# Mutating a nanobody against a GatB/YqeY domain protein

The target was a GatB/YqeY domain-containing protein from Thermodesulfobacteriota.

Target sequence: MNIQELRKTMMLAKKNDPEKSTVLGMLLDAAQKLAKADGNRQAEEKDILAAAKRELKMAHQSIDAGIDVGNTVAILEVFIPRTKGVEETQSIVDALIAKLPEKNPKLMGQVMGKLKKEYGDELDMGITSQMVKNGLMGTENG

Starting nanobody, numbered sequentially along the chain: EVQLVESGGGLVQAGGSLRLSCVASGIISSFSYAAWYRQPPGNERDWVATIYSSREYYADSVKGRFTVSRDNAKNTLYLQMNSLEPEDTATYYCWDRNNKIWGQGTLVTVSS

Co-folded model of the target and the binder:
């Protein structure tokens, strides 16, 4: 979704869904602040994504502090590409490691390359790399 | 009876300043998640600014000129409007997202 599409979506929401309109206004401003801080450039789709992730994190922090955030999380999640959950990711990693002839940390690059090739952006690579590292180091008899 | 009451609107010359207040009555509101909207004459209601937790967010048209803030002790949300332009002429509404209530509006007229 680009900046113009975000503005249009915000405008369409304001009659019947002031909560959505407010959340989208916050997202737009946050995206523009990120672009301004990065060389004072125009906001792009990548800034909308980065802003959505940041605003979602803050919404979860607010929930932890006992603040009712209403539908803020659901509205923001629309902008986040879905990655597989922790349990599903662990299952995928375990299955791939189980096919290896040995569990050797030197295979980390090969395993990560296969996961990226097969799943691409469907996996959170920060979490995935930790799971692979742990799985390859769990048995030292090599 | 629960309501939000805006005040501080009026007639001001371009370049001037106004501070709008939104006071909750019949309920205590921290305004921890609240916004200002405005409706220019003959137009739809537009988002102006939001306060969310300790952060502030602004529409392009008001950045650098308007500041949203709150005072929990006074049960009040504020909008400080500086460097006012004729295009800022509108009825200004506060919106308390947590309680899902709107204020009645206060008219701001900016003359050239």
């Amino acid at each position: 979704m680009n900046i113009q599409e975000l503005r249009k979506t915000m405008m369409l929401a304001k009659k019947n869904d002031p909560e959505k309109s407010t959340v989208l206004g916050m997202l737009l401003d946050a995206a523009q602040k990120l672009a301004k801080a990065d060389g004072n450039r125009q906001a792009e789709e990548k800034d909308i994504l980065a802003a959505a992730k940041r605003e979602l994190k803050m919404a979860h922090q607010s929930i932890d502090a006992g603040i009712d955030v209403g539908n803020t999380v659901a509205i923001l999640e629309v902008f986040i590409p879905r990655t597989k959950g922790v349990e599903e990711t662990q299952s995928i990693v375990d299955a791939l490691i189980a096919k290896l002839p040995e569990k050797n940390p030197k295979l980390m690059g090969q395993v990560m390359g296969k996961l990226k090739k097969e799943y691409g952006d469907e996996l959170d690579m920060g979490i995935t790399s930790q799971m692979v590292k742990n799985g390859l180091m769990g048995t030292e008899n090599g | 009876e629960v309501q939000l009451v805006e005040s501080g609107g009026g007639l001001v010359q371009a370049g001037g300043s106004l501070r709008l207040s939104c006071v909750a009555s019949g309920i205590i509101s921290s305004f921890s998640y609240a916004a200002w909207y405005r409706q220019p004459p003959g137009n739809e209601r537009d988002w102006v600014a939001t306060i969310y937790s300790s952060r502030e967010y602004y529409a392009d048209s008001v950045k650098g000129r308007f500041t949203v803030s709150r005072d929990n002790a006074k049960n009040t949300l504020y909008l400080q409007m500086n460097s006012l332009e004729p295009e800022d002429t509108a009825t200004y509404y506060c919106w308390d997202r947590n309680n899902k209530i709107w204020g009645q509006g206060t008219l701001v007229t900016v003359s050239s």

All structures and outcomes here were predicted by a model, and none was measured.

## 1. Y52→S + W95→T

The binder's Y52, in CDR2, lay against target M26, M58 and V69, while W95, in CDR3, rested on target P18. The model rated this mutant far less likely to bind, so the starting sequence remained the working design. No reliable pose emerged, perhaps because two small polar side chains could not cover the nonpolar surface that the rings had.

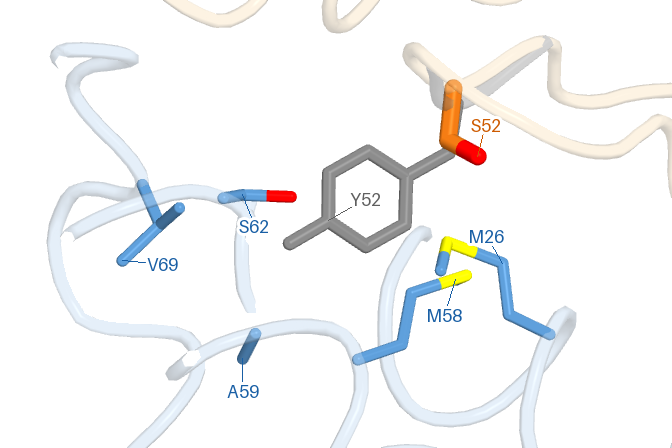
Y52→S, with the old side chain in gray, the new one in orange, and target M26, M58, A59, S62 and V69 in blue. Throughout, dashed lines are the polar contacts of just the one model drawn; the text follows the consensus of the predictions, so the two can differ.

## 2. I28→T + S53→D

Neither I28 in CDR1 nor S53 in CDR2 touched the target consistently. By the model, the mutant was more likely to bind, and it became the working design. Neither new side chain formed a lasting contact, so the contacts did not explain the gain.

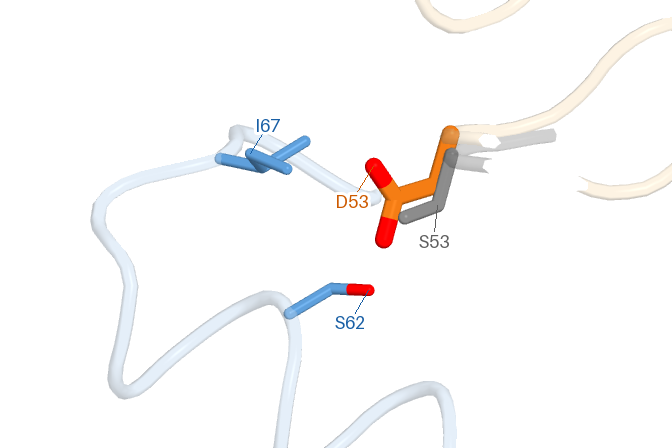
S53→D near target S62 and I67.

## 3. Y57→T + Y58→K

In CDR2, Y57 sat against target M26 and E55 and hydrogen-bonded to the latter, while the backbone of Y58 bonded to target D29. Predicted binding became far less likely, and the pair was dropped. The model could not place the mutant with confidence. A backbone bond can survive a side-chain swap, which made the lost Y57 ring the likelier cause.

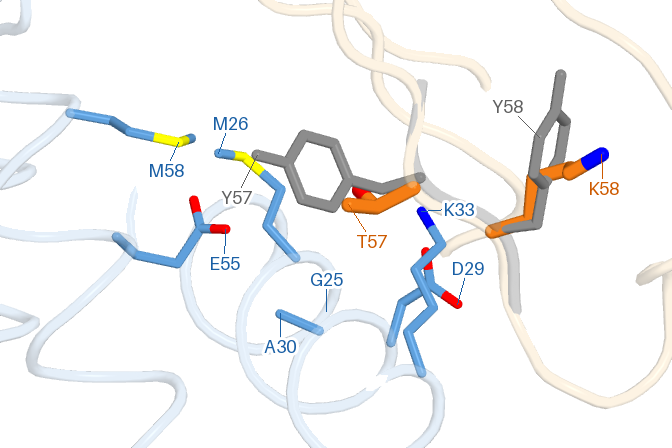
Y57→T + Y58→K beside target M26, D29, K33 and E55.

## 4. Y52→M + R55→V

In the working design, Y52 contacted target M26 and V69 and hydrogen-bonded to target S62. Its CDR2 neighbor R55 formed a salt bridge with target E55 and leaned on target M58. The mutant was computed to be much less likely to bind and was discarded.

M52 kept only target M26, and V55 only target M58. Neither hydrophobic side chain could replace the polar bonds, and losing those along with the V69 contact may have explained the drop.

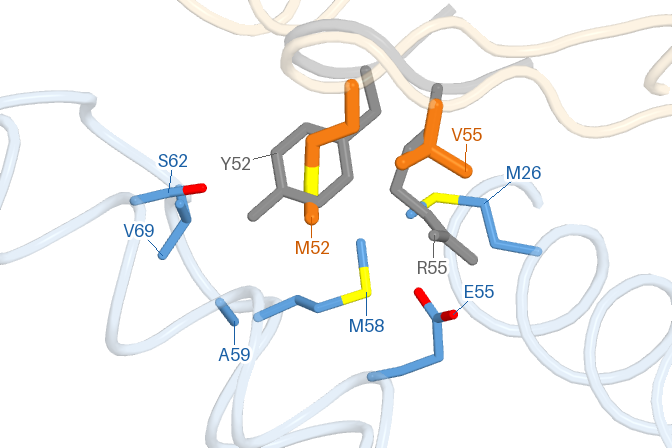
Y52→M + R55→V with target M26, E55, M58, S62 and V69.

## 5. Y52→F + Y57→R

These mutations removed the Y52 hydroxyl that bonded to target S62 and the Y57 ring that met target M26 and E55. The model judged binding far less likely, leaving the working design unchanged. There was no dependable pose. Arginine could in principle pair with target E55, but it may have been a poor substitute for a ring against methionine. The missing hydroxyl could also have contributed.

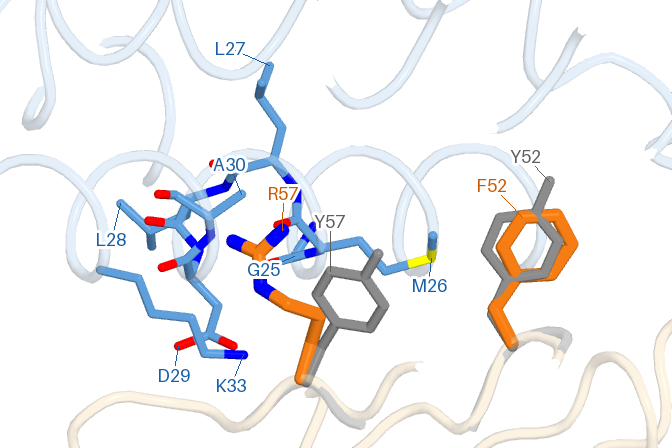
Y52→F + Y57→R with target G25 through A30 and K33.

## 6. R55→F + R97→K

R55 paired with target E55 and touched target M58. In CDR3, R97 made a salt bridge to target E19 and lay against target V69. This mutant came out far less likely to bind in the prediction and was set aside. Its placement was uncertain. Phenylalanine removed one positive charge and lysine shortened the reach of another, and either could have been responsible.

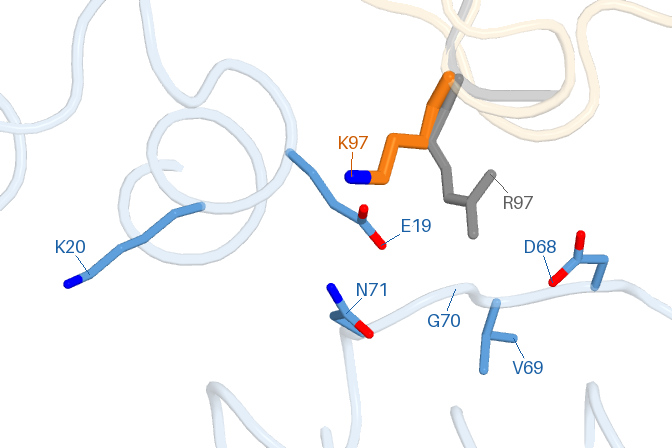
R97→K near target E19, D68, V69 and G70.

## 7. Y57→V

Here Y57, the partner of target M26 and E55, was changed alone. Valine made binding far less likely by the model, so tyrosine stayed. Although no convincing pose was found, the single mutation showed that this position mattered. A short, branched side chain probably could not fill the ring's space, and it had no hydroxyl to offer target E55.

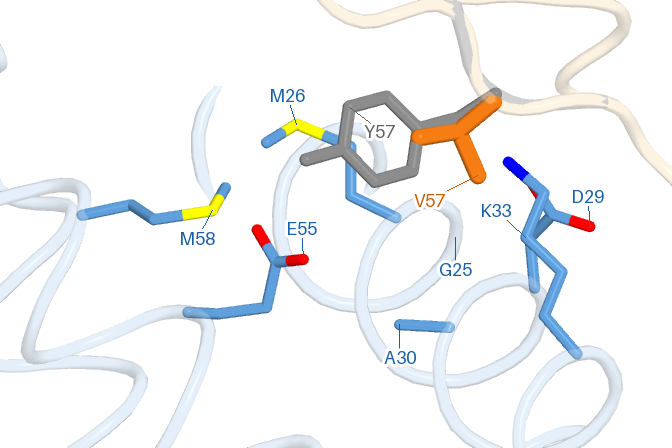
Y57→V beside target M26, D29, E55 and M58.

## 8. Y52→D

Aspartate replaced the tyrosine that touched target M26 and V69 and bonded to target S62. The model found the mutant much less likely to bind, and it was not kept. No clear binding mode appeared. Losing the ring plausibly uncovered the hydrophobic patch, where a carboxylate would also be costly to bury.

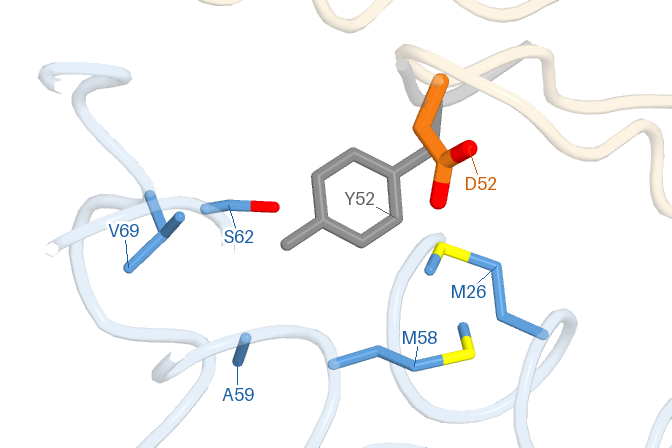
Y52→D with target M26, M58, S62 and V69.

## 9. R97→K

This time R97, which met target E19 and V69, was mutated with R55 left intact. Even with the charge conserved, predicted binding was far less likely, and arginine was retained. The lysine mutant had no trustworthy pose. The site seemed to need arginine's longer reach or its flat guanidinium group, which can donate several hydrogen bonds at once. This mutation alone could have accounted for the result of mutant 6.

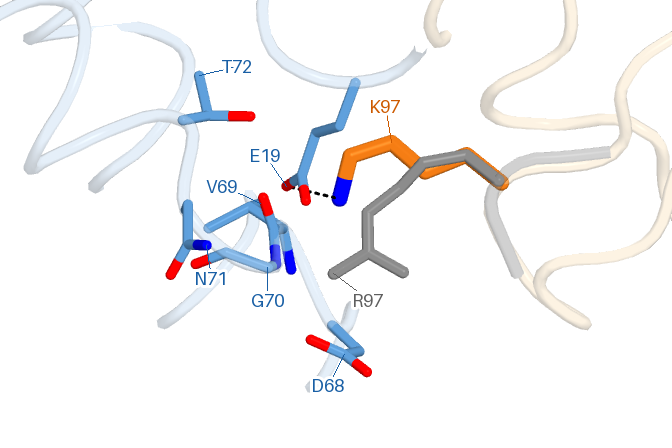
R97→K with target E19 and D68 through T72.

## 10. R55→T + W95→Q

R55 contacted target E55 and M58, whereas W95 had no persistent target contact in the working design. The pair was far less likely to bind, according to the model, and was rejected. The complex was too uncertain for contacts to be read. Threonine may have been too short to stand in for R55, or the tryptophan may have been supporting the shape of CDR3.

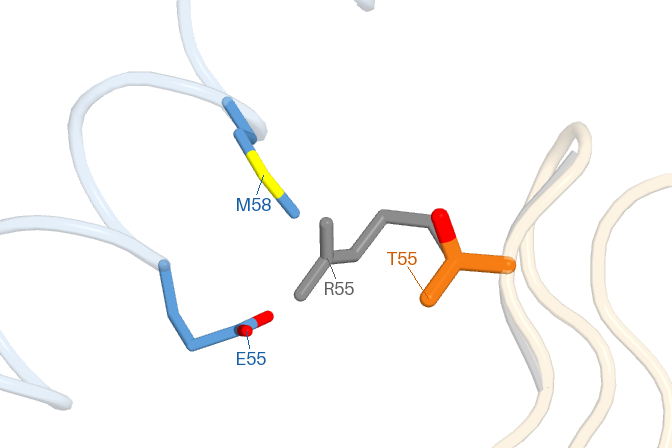
R55→T next to target E55 and M58.

## 11. Y52→H + Y58→R

Y52 met target M26, S62 and V69 through its side chain, and Y58 bonded to target D29 through its backbone. The modelled likelihood of binding fell sharply, so both tyrosines stayed. The mutant lacked a well-defined pose. Histidine's smaller, more polar ring may have suited the hydrophobic patch poorly, though its effect could not be separated from the arginine's.

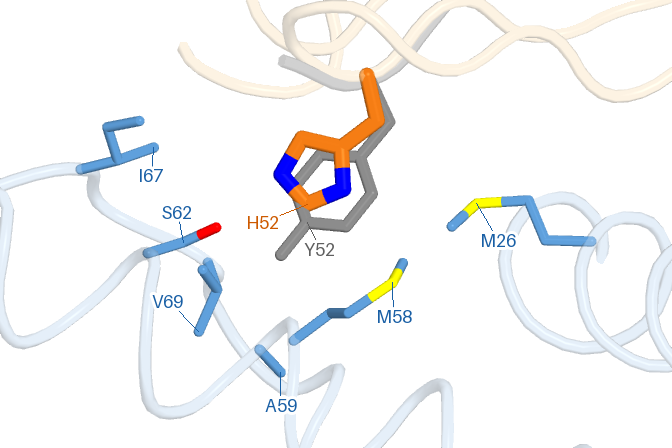
Y52→H near target M26, M58, S62 and V69.

## 12. Y57→I + Y58→R

These adjacent tyrosines contacted target M26 and E55 (Y57) and target D29 (Y58). Replacing them left the nanobody far less likely to bind by the model, and neither change was carried forward. No reliable placement was found. Like valine, isoleucine offered neither a ring nor a hydroxyl, suggesting that hydrophobicity alone was not enough at position 57, although R58 may have added to the loss.

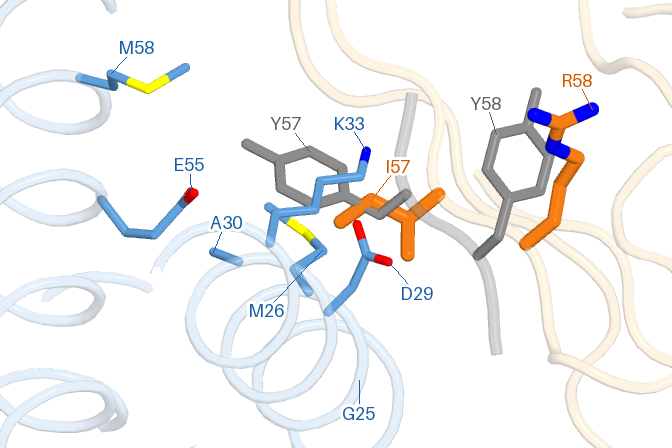
Y57→I + Y58→R beside target M26, D29, K33 and E55.

## 13. E56→T + N98→G

In CDR2, E56 hydrogen-bonded through its backbone to target K33, while N98 in CDR3 only grazed target D68. The model considered this mutant more likely to bind, and both mutations joined the working design.

T56 kept the backbone bond, and G98 made no consistent contact. Elsewhere, binder D53 came to rest on target I67 and binder W95 on target E19, while R55 lost its salt bridge to target E55. The loops may have settled a little differently, perhaps helped by glycine's flexibility, but neither mutation was tested alone.

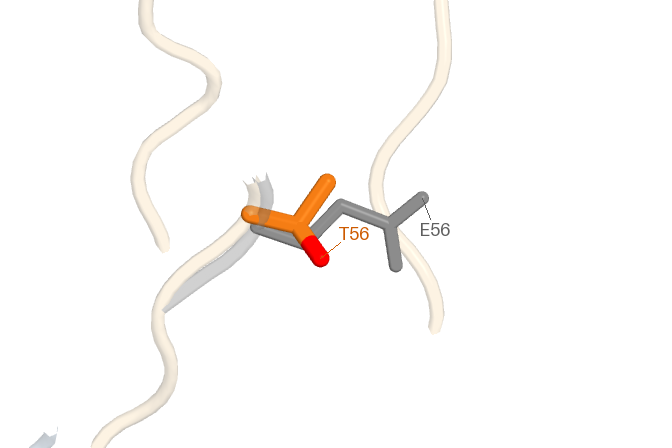
E56→T, with no target residue near enough to be drawn.

## 14. Y52→S + T56→I

Y52 now lay against target M26, S62 and V69, and the T56 backbone bonded to target K33. Binding was predicted to be far less likely, and the mutant was dropped. It could not be positioned with confidence. Loss of the tyrosine was the simplest explanation given the earlier changes at position 52, though isoleucine may have played a part.

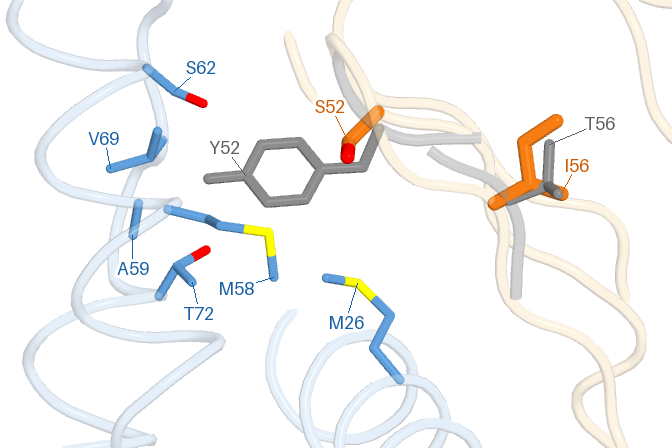
Y52→S + T56→I with target M26, M58, S62 and V69.

## 15. S32→D

S32, in CDR1, made only glancing contact with target I67. With aspartate there, the nanobody was more likely to bind by the model, and the mutation was kept.

D32 still just brushed target I67. Binder Y37 lost its hydrogen bond and packing with target S21, and binder R45 lost contact with target K15. None of these changes accounted for the improvement.

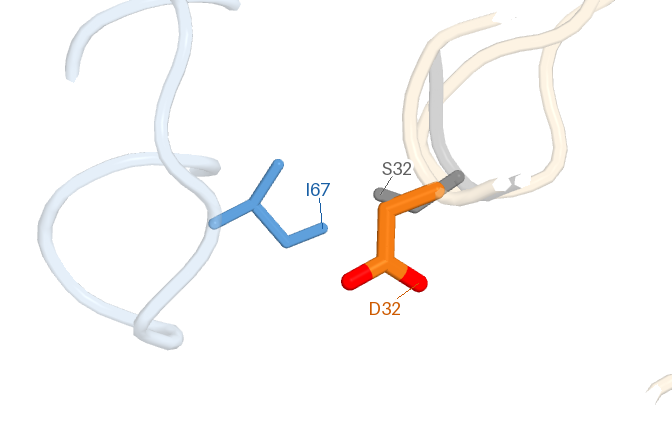
S32→D near target I67.

## 16. D53→E + R55→K

Both CDR2 residues now hydrogen-bonded to target S62, with D53 also touching target I67 and R55 touching target M58. The model rated the mutant far less likely to bind, and the working design stood. No dependable pose emerged. Since both charges were preserved, side-chain length or hydrogen-bond geometry probably mattered at one or both positions.

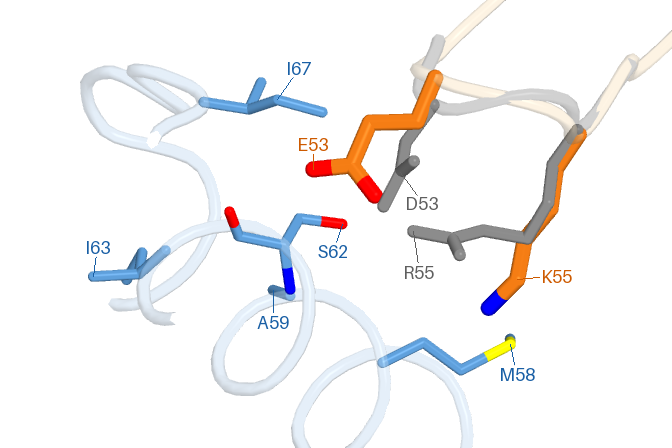
D53→E + R55→K with target M58, S62 and I67.

## The best design and what the target wanted

The best design carried I28→T + S32→D + S53→D + E56→T + N98→G and was, by the model, far more likely to bind than the starting nanobody, with a confidently predicted interface.

Final sequence: EVQLVESGGGLVQAGGSLRLSCVASGITSSFDYAAWYRQPPGNERDWVATIYDSRTYYADSVKGRFTVSRDNAKNTLYLQMNSLEPEDTATYYCWDRGNKIWGQGTLVTVSS

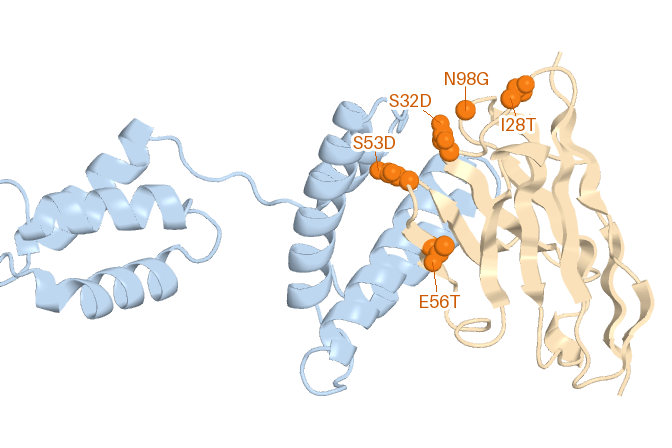
The final complex, with the target in pale blue, the binder in pale orange and the mutated side chains as orange spheres.

The predictions favored aromatic side chains around target M26, supplied by binder Y33, W47, Y52 and Y57, with Y57 also bonding to target E55. They favored arginine at binder position 97, which ended up forming salt bridges to target E19 and D68. The evidence was strongest for Y52, Y57 and R97, where single mutations each caused a large predicted loss. Binder D53 and R55 suited the area around target S62, but they, like Y58 and W95, were only ever changed in double mutants.

The framework supplied further contacts that no mutation tested. Binder Y37 and W102 met target P18, while binder D46, D60 and K63 formed salt bridges with target K14, R7 and D29, respectively.

Overall, the predictions favored keeping this core and placing small or polar residues at loop positions whose side chains made little or no contact. They disfavored replacing the CDR2 tyrosines or treating residues of the same charge as interchangeable.